Biochemist: One feature stands out at this site: an arginine on a target helix, held in a salt bridge by an aspartate of the binder. The target is a putative restriction endonuclease domain-containing protein from Myxococcota, and the binder is a 66-residue minibinder. Here are the two sequences.

Target: MVAKGSTNARAATRLVATLGGPFALGTSGLSGWVILVQPQLRFGTNLLTPDLAAWRRERLPKVPDVGVIRVAPDWTCDVLSNTTRALDHERKVPVYAREGVRHVWLIDYGARRLEGLRLHGARYVSAGAWENDAIVKAEPFDETEIDLSVLWAR

Starting binder: MFEFEEIEPGLKVLAFEDDGKWYVLFASEDESGQLIVLGAFILESEEEAEKTIKKFVKEWKEYLKQ

The two are predicted to dock like this:
């Protein structure tokens, strides 16, 4: 059976596949990272759920068994598929900055655009923005080339 | 909401076809419902996707015997 996924789920799947490549059980395509799908992140009174989040393995050696994660990710990714998602992301960004999330990716599906943000002091600066069919190396996964056309396939 | 299908105890899969290619994401689900990525594939046909899923399920079952 082919599972029907939202735009966000499909984009996230394509992204992970292009970052990690083929796998065998017992090996990770993104060696040294723990990647969770839609994790619940708890930072004080804030509860945030990015589409994807990743930690260097040494920073999250065990995934907590309480259903929320209080360790700030090294990377988050959100797919901005509509205006409501974009507004929701704007609310997340200040919390990510305060908590020290070093890398934040924004995938604007409608604009066929990937933007990578890097935390500098208390603010994010753009580390790059790419569109359409660009071939991209974006931190923190900049040792891997991403063919952006894979993200927008219909 | 990501719509994963549980194909074995603790093994979730999300698979779809787009423009002639197949995208498959495998995740484990822990006791709290968190989805941990195990791997993802871009495959050139439904046949390759089916073979990949069958192979992954077999390896998962062997892994669980340990």
């Amino acid at each position: 059976m082919v599972a029907k996924g939202s735009t966000n789920a499909r984009a996230a799947t394509r992204l992970v596949a292009t970052l990690g490549g083929p796998f065998a059980l017992g090996t990770s395509g993104l060696s040294g990272w723990v990647i969770l799908v839609q994790p619940q992140l708890r930072f004080g009174t804030n509860l945030l759920t990015p589409d994807l989040a990743a930690w260097r393995r040494e920073r999250l050696p065990k995934v907590p068994d309480v259903g929320v994660i209080r360790v700030a990710p090294d990377w988050t990714c959100d797919v901005l598929s509509n205006t409501t998602r974009a507004l929701d992301h704007e609310r997340k960004v200040p919390v990510y900055a305060r908590e020290g999330v070093r890398h934040v990716w924004l995938i604007d599906y409608g604009a066929r655009r990937l933007e990578g943000l890097r935390l500098h002091g208390a603010r994010y600066v753009s580390a790059g923005a790419w569109e359409n069919d660009a071939i991209v190396k974006a931190e923190p996964f900049d040792e891997t080339e991403i063919d952006l056309s894979v993200l927008w396939a219909r | 909401m990501f719509e994963f299908e549980e194909i074995e105890p603790g093994l979730k899969v999300l698979a779809f076809e787009d423009d002639g290619k197949w995208y498959v994401l495998f995740a484990s689900e822990d006791e709290s419902g968190q989805l941990i990525v195990l791997g993802a594939f871009i495959l050139e046909s439904e046949e390759e996707a089916e073979k990949t899923i069958k192979k992954f399920v077999k390896e998962w079952k062997e892994y669980l015997k340990q």

What surrounds that arginine?

Structural biologist: It is the target's Arg14, paired with the binder's Asp18. Asp18 also hydrogen-bonds through its side chain to the backbone of the target's Arg154. Nearby, the binder's Phe16 lies against Arg10, Thr13 and Arg14 of the same helix. Elsewhere, the binder's fourth strand pairs with a target strand, Leu35 and Val37 of the binder meeting Val37 and Ile35 of the target. The binder's helix rests Phe56, Trp60 and Tyr63 on the target's Leu25. All of this, structures and verdicts on binding alike, is computed and not measured, so whether any design really binds is unknown.

Biochemist: Start beside that aspartate, on strand 2. What does Glu17Leu do?

Structural biologist: Predicted binding is about the same, so the starting design stays the parent. Glu17 only grazes the target's Arg10, and Leu17 does likewise. Trading a charge for a greasy side chain probably matters little where there is so little contact. Small shifts elsewhere, such as the binder's Leu38 now meeting the target's Leu25, bring no predicted gain.

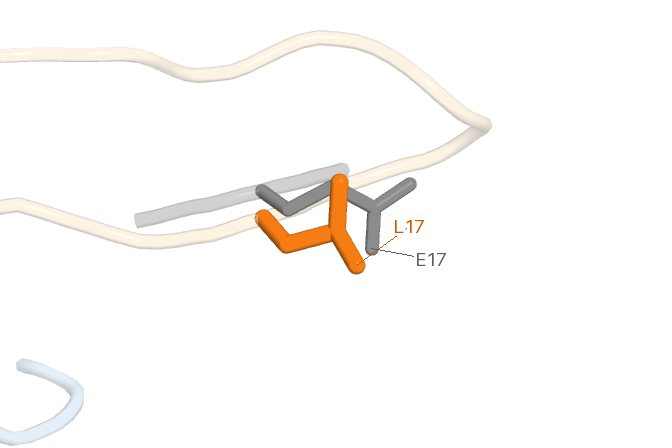
Glu17Leu in close-up, with the old side chain gray and the new one orange; no target residue is close enough to be drawn. Dashes in these pictures mark polar contacts in a single prediction; the description keeps to bonds found in a majority of the models.

Biochemist: And on the helix, Glu59Ile?

Structural biologist: This variant is a poorer predicted binder, and the parent is kept. Glu59 rests against the target's Leu25, whereas Ile59 has no lasting contact, perhaps because its side chain is shorter. The binder's Phe2 also loses its contact with the target's Asn8 and its backbone hydrogen bond to Gln38. A new backbone bond from the binder's Met1 to the target's Ser6 doesn't make up for this.

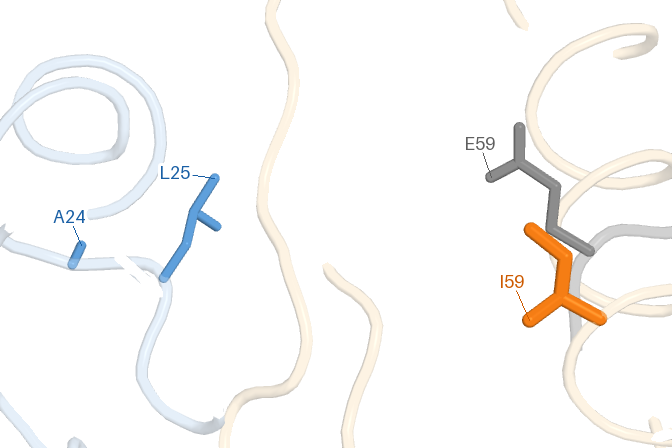
Glu59Ile in close-up, with the target's Ala24 and Leu25.

Biochemist: Next, a pair: Asp30Glu on strand 3 with Val37Lys on strand 4.

Structural biologist: Predicted binding is much weaker, so the parent stands. Lys37 keeps the backbone pairing with the target's Ile35, but its side chain now lies among Val16, Phe23 and Ile35. A positive charge in such greasy surroundings is a likely cause. Still, Glu30 arrives in the same variant, newly touching the target's Val63, so the blame can't be assigned with certainty.

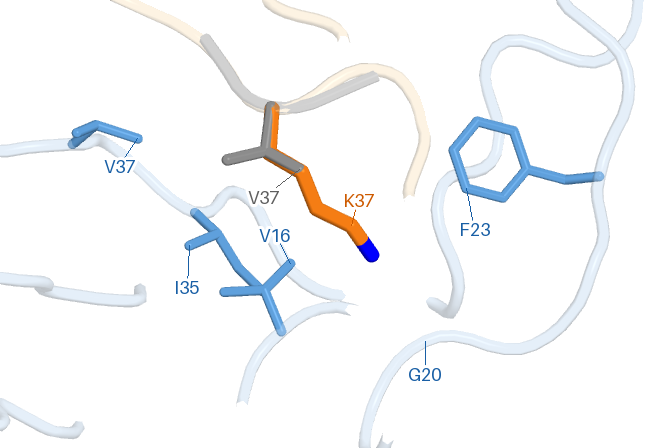
Val37Lys in close-up, with the target's Val16, Gly20, Phe23, Ile35 and Val37.

Biochemist: Then Phe2Ile, in the loop at the start of the chain, together with Glu17Lys?

Structural biologist: No real change is predicted, and the parent remains. That is surprising, because Phe2 touches the target's Asn8, Ala9, Ala12, Val37 and Gln38, while Ile2 holds on to none of them. Lys17 makes no lasting contact either. The binder's Leu14 gains Ala3 and Tyr23 gains Val150, but the contacts don't really explain why so much can be lost at no predicted cost.

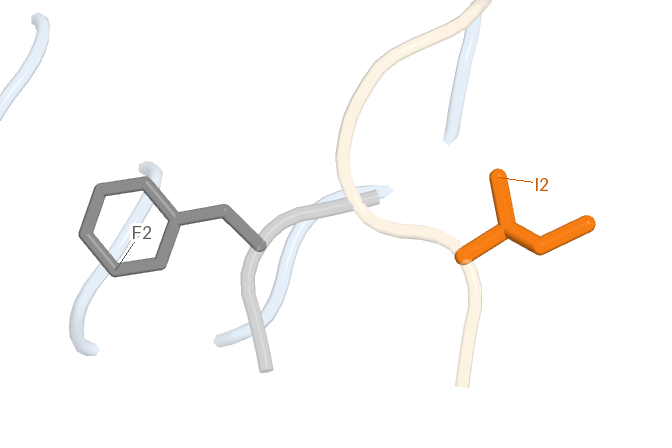
Phe2Ile in close-up, with the old binder laid onto the new pose; no target residue is close enough to be drawn.

Biochemist: Leu38Tyr, on strand 4?

Structural biologist: It is expected to be a far weaker binder, and the parent doesn't change. Leu38 sits lightly near the target's Phe23 and Thr27. With Tyr38 the prediction no longer settles on a reliable docked position, so there are no new contacts to interpret. The larger aromatic ring may simply not fit.

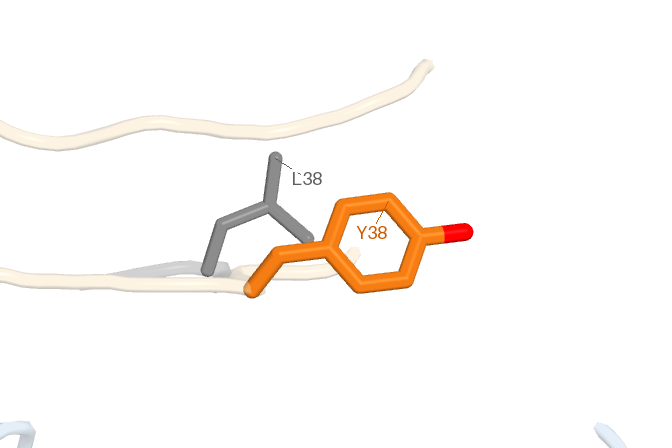
Leu38Tyr in close-up; no target residue is close enough to be drawn.

Biochemist: What about Glu5Phe on strand 1 with Leu35Glu on strand 4?

Structural biologist: A large drop in predicted binding, so the parent is retained. Glu35 keeps the backbone pairing with the target's Val37 but loses the side-chain packing on it. Phe5 finds no steady partner. Further off, the binder's Gln34 loses its hydrogen bond to the backbone of Pro64, and Phe41 loses Pro22. The contacts don't show which of the two mutations does the harm.

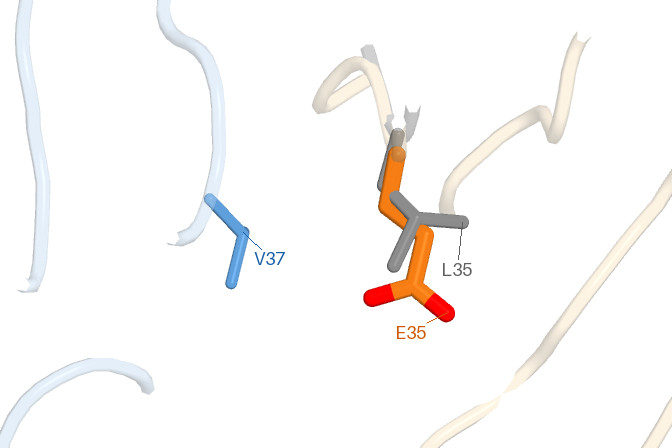
Leu35Glu in close-up, with the target's Val37.

Biochemist: Gln34 itself, then. How does Gln34Asn fare?

Structural biologist: This variant is a better predicted binder and becomes the new parent. The side chain at 34 still hydrogen-bonds to the backbone of the target's Pro64, but it now rests on Val63 instead of Gly67 and Ile69. The binder's Ser32 gains a hydrogen bond to the backbone of Asp65. Asparagine is the shorter amide, which may let this edge sit more comfortably. Phe2's backbone bond to Gln38 is lost, evidently at an acceptable price.

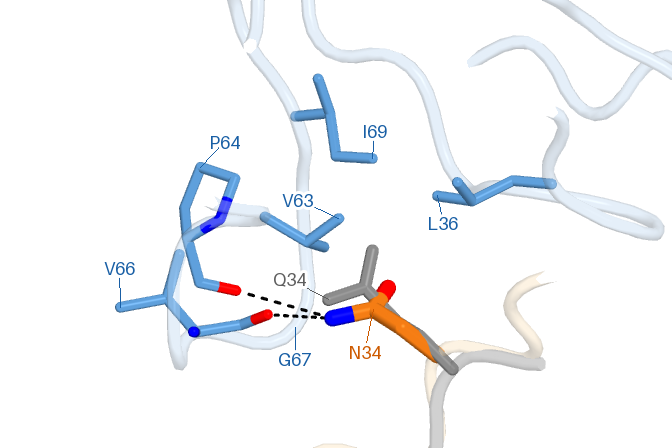
Gln34Asn in close-up, with the target's Leu36, Val63, Pro64, Val66, Gly67 and Ile69.

Biochemist: With Asn34 in place, consider Ala15Phe on strand 2 plus Ala40Leu on strand 4.

Structural biologist: Predicted binding is far weaker, and the Asn34 parent is kept. Ala40 fits against the target's Val16 and Ala17, and Ala15 lies near Val2. With both enlarged, no dependable docked arrangement emerges. Added bulk is a plausible cause, though this pair alone can't say at which position.

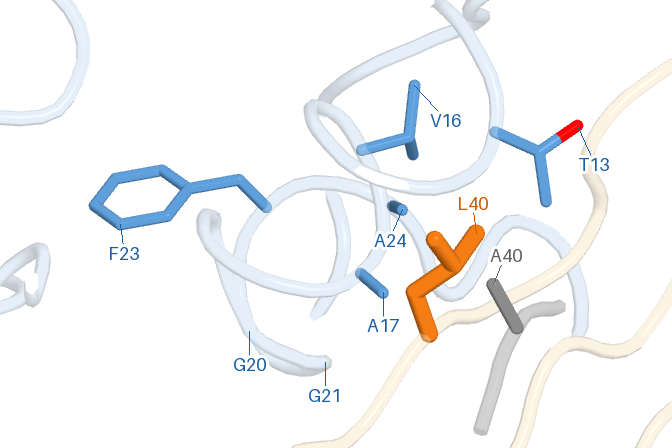
Ala40Leu in close-up, with the target's Thr13, Val16, Ala17, Gly20, Gly21, Phe23 and Ala24.

Biochemist: Asp19Leu, in the loop next to Asp18?

Structural biologist: It comes out level with the parent, which stays. Asp19 touches the target's Arg154, and so does Leu19. A negative charge facing an arginine sounds valuable, yet here it seems dispensable, perhaps because leucine can still lie against the arginine's long side chain.

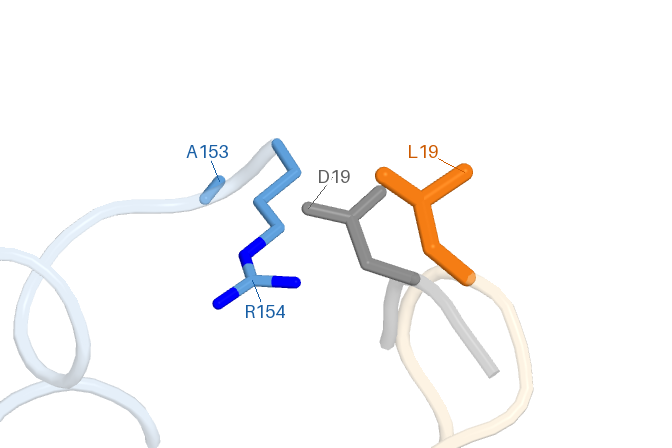
Asp19Leu in close-up, with the target's Ala153 and Arg154.

Biochemist: Back to position 34, with something much larger: Asn34Tyr.

Structural biologist: Predicted binding is weaker, and the parent keeps Asn34. Oddly, Tyr34 touches more of the target: Pro39, Val63, Gly67, Val68 and Ile69, with side-chain hydrogen bonds to the backbones of Gln40, Gly67, Val68 and Ile69. What it gives up is the bond to the backbone of Pro64. The bulky ring may disturb a fit that the small amide allows; more contact isn't automatically better.

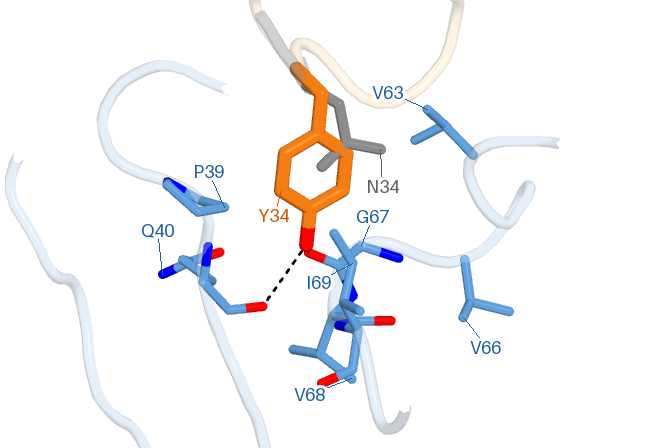
Asn34Tyr in close-up, with the target's Pro39, Gln40, Val63, Val66, Gly67, Val68 and Ile69.

Biochemist: And Leu38Phe, an aromatic ring without tyrosine's hydroxyl?

Structural biologist: This one is expected to be a much weaker binder, so the parent holds. Leu38 rests on the target's Leu25 in the parent, while Phe38 leaves the docking unresolved, as Tyr38 does. Since both rings fail in the predictions, size or shape is a likelier problem than the hydroxyl.

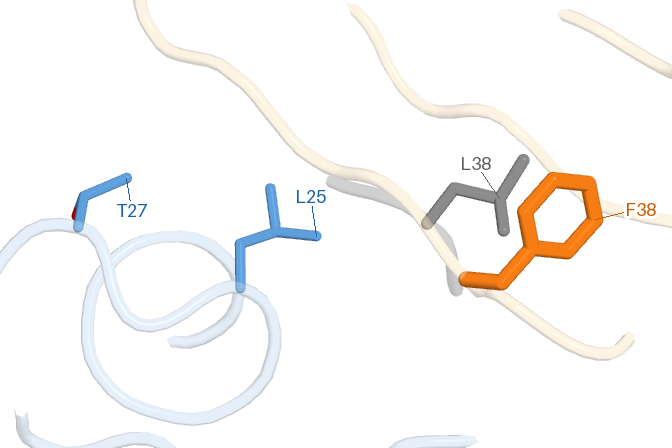
Leu38Phe in close-up, with the target's Leu25 and Thr27.

Biochemist: Now Glu3Asp in the first loop with Leu14Phe on strand 2.

Structural biologist: Predicted binding is stronger, and this variant becomes the parent. Leu14 merely skims the target's Val2, Ala9 and Thr13; Phe14 lies firmly against Ala3, Gly5, Ala9, Arg10 and Thr13. Asp3, like Glu3, stays only lightly in contact. The binder's Met1 also gains a backbone bond to Ser6, and Tyr23 a hydrogen bond to Arg14. The wider aromatic surface probably helps, but Glu3Asp comes with it and its share is unknown.

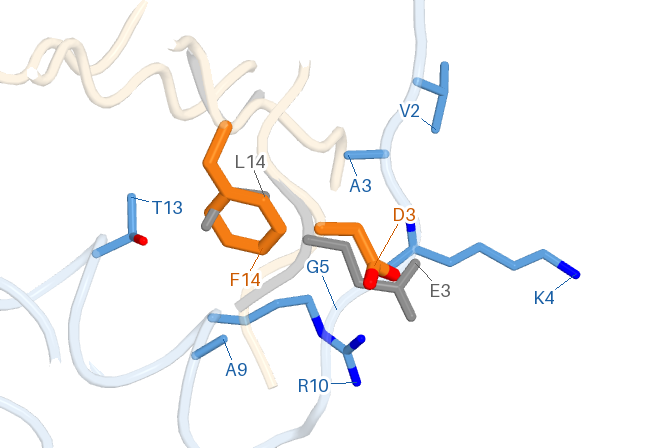
Leu14Phe and Glu3Asp in close-up, with the target's Val2, Ala3, Lys4, Gly5, Ala9, Arg10 and Thr13.

Biochemist: Position 38 again, this time with a flexible side chain: Leu38Met?

Structural biologist: The prediction is essentially unchanged, and the parent stays. Leu38 brushes the target's Phe23, Ala24 and Leu25, and Met38 rests on Leu25. Unlike the two rings, methionine is unbranched, greasy and slim, which probably explains why it is tolerated.

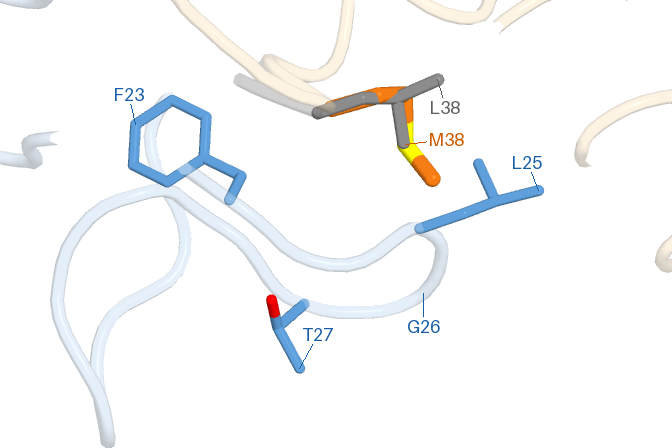
Leu38Met in close-up, with the target's Phe23, Leu25, Gly26 and Thr27.

Biochemist: Trp22Phe, on strand 3?

Structural biologist: Neither better nor worse in the predictions, so the parent stands. Trp22 covers the target's Met1 and Val2, while the smaller Phe22 keeps only Met1. The binder's Ala15 loses its backbone pairing with Ala3, but Asp19 gains a side-chain bond to the backbone of Arg154. These changes may roughly cancel.

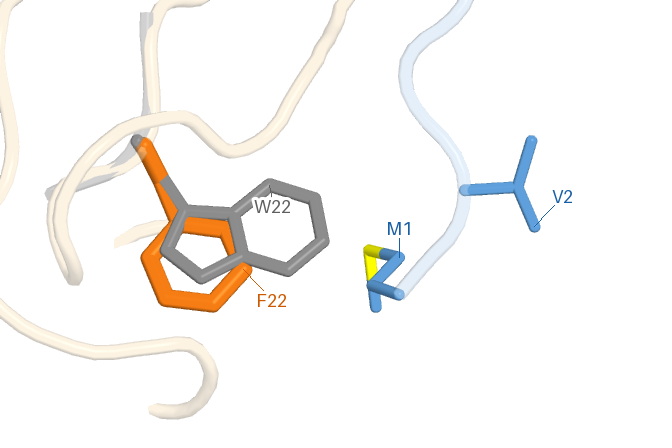
Trp22Phe in close-up, with the target's Met1 and Val2.

Biochemist: Glu5Lys, a reversal of charge on strand 1?

Structural biologist: Predicted binding holds steady, and the parent is kept. Glu5 only grazes the target's Met1, and Lys5 has no lasting contact, so the charge at this position probably counts for little. The binder's Asp18 gains a salt bridge with Arg10, while Phe16 loses its contact with Arg14.

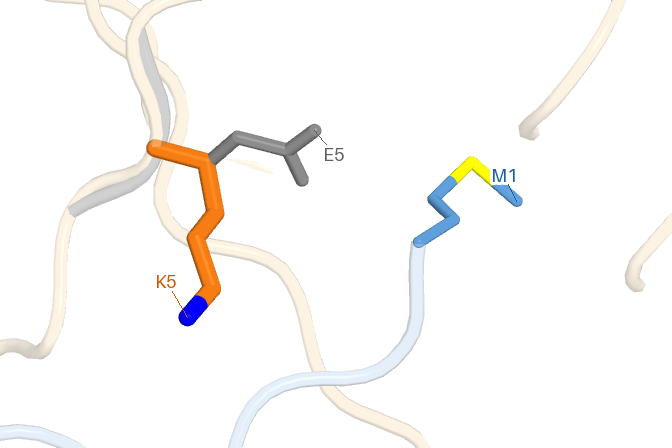
Glu5Lys in close-up, with the target's Met1.

Biochemist: And Ala15Phe together with Leu35Lys?

Structural biologist: About equal to the parent, which is not replaced. Phe15 loses the backbone pairing with the target's Ala3 and only skims Lys4. Lys35 keeps the backbone pairing with Val37 but not the packing, just as Glu35 does. Losing that packing therefore can't by itself account for the earlier large drop with Leu35Glu.

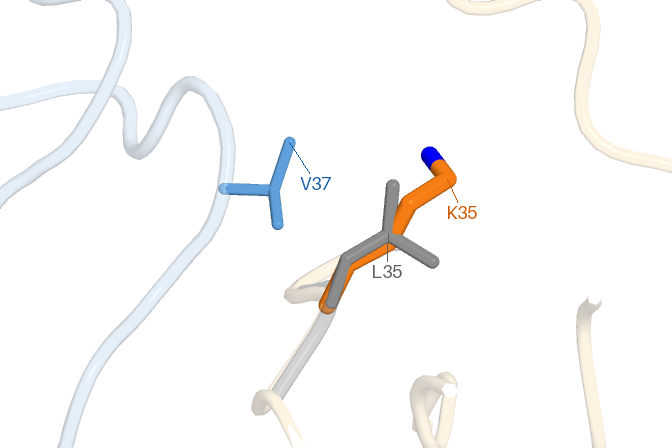
Leu35Lys in close-up, with the target's Val37.

Biochemist: Which design leads overall?

Structural biologist: The parent carrying Glu3Asp, Leu14Phe and Gln34Asn, a far better predicted binder than the starting design.

Final binder: MFDFEEIEPGLKVFAFEDDGKWYVLFASEDESGNLIVLGAFILESEEEAEKTIKKFVKEWKEYLKQ

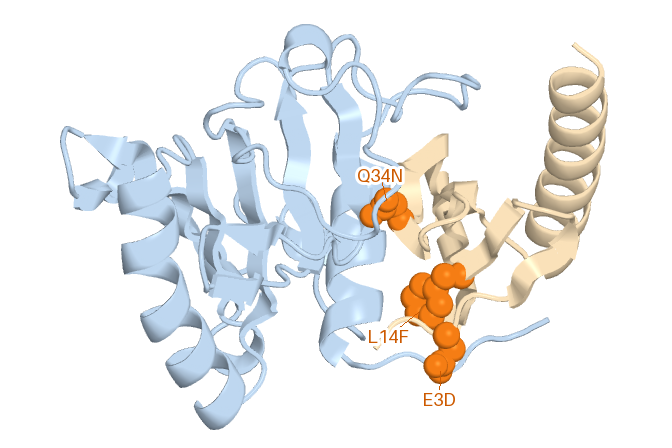
The whole final complex, with the target pale blue, the binder pale orange and the side chains that differ from the start as orange spheres.

Biochemist: So what does this target want from a binder?

Structural biologist: The predictions favor a broad aromatic at 14 against the target's first helix and the loop before it, though that gain is shared with Glu3Asp. At 34 they favor a small amide bonded to the backbone of Pro64: asparagine beats both glutamine and tyrosine. Position 38 wants a slim, greasy side chain, leucine or methionine, and no aromatic ring. At 59, glutamate is preferred to isoleucine.

Two cautions are less certain, because the mutations came in pairs. Lysine at 37 looks unwise among greasy target residues. Alanine at 40 looks worth keeping: Ala15Phe is tolerated alongside Leu35Lys, which points suspicion at Ala40Leu. Position 35 accepts lysine in that same pair, while glutamate there remains doubtful.

Positions 5, 17, 19 and 22 tolerate the single mutations tried, so they are poor places to expect large predicted gains. Asp18, facing Arg14, and the aromatics at 16, 56, 60 and 63 are never varied. Their contacts argue for keeping an acid at 18 and greasy rings at the others, but that remains an expectation without a test, even a computed one.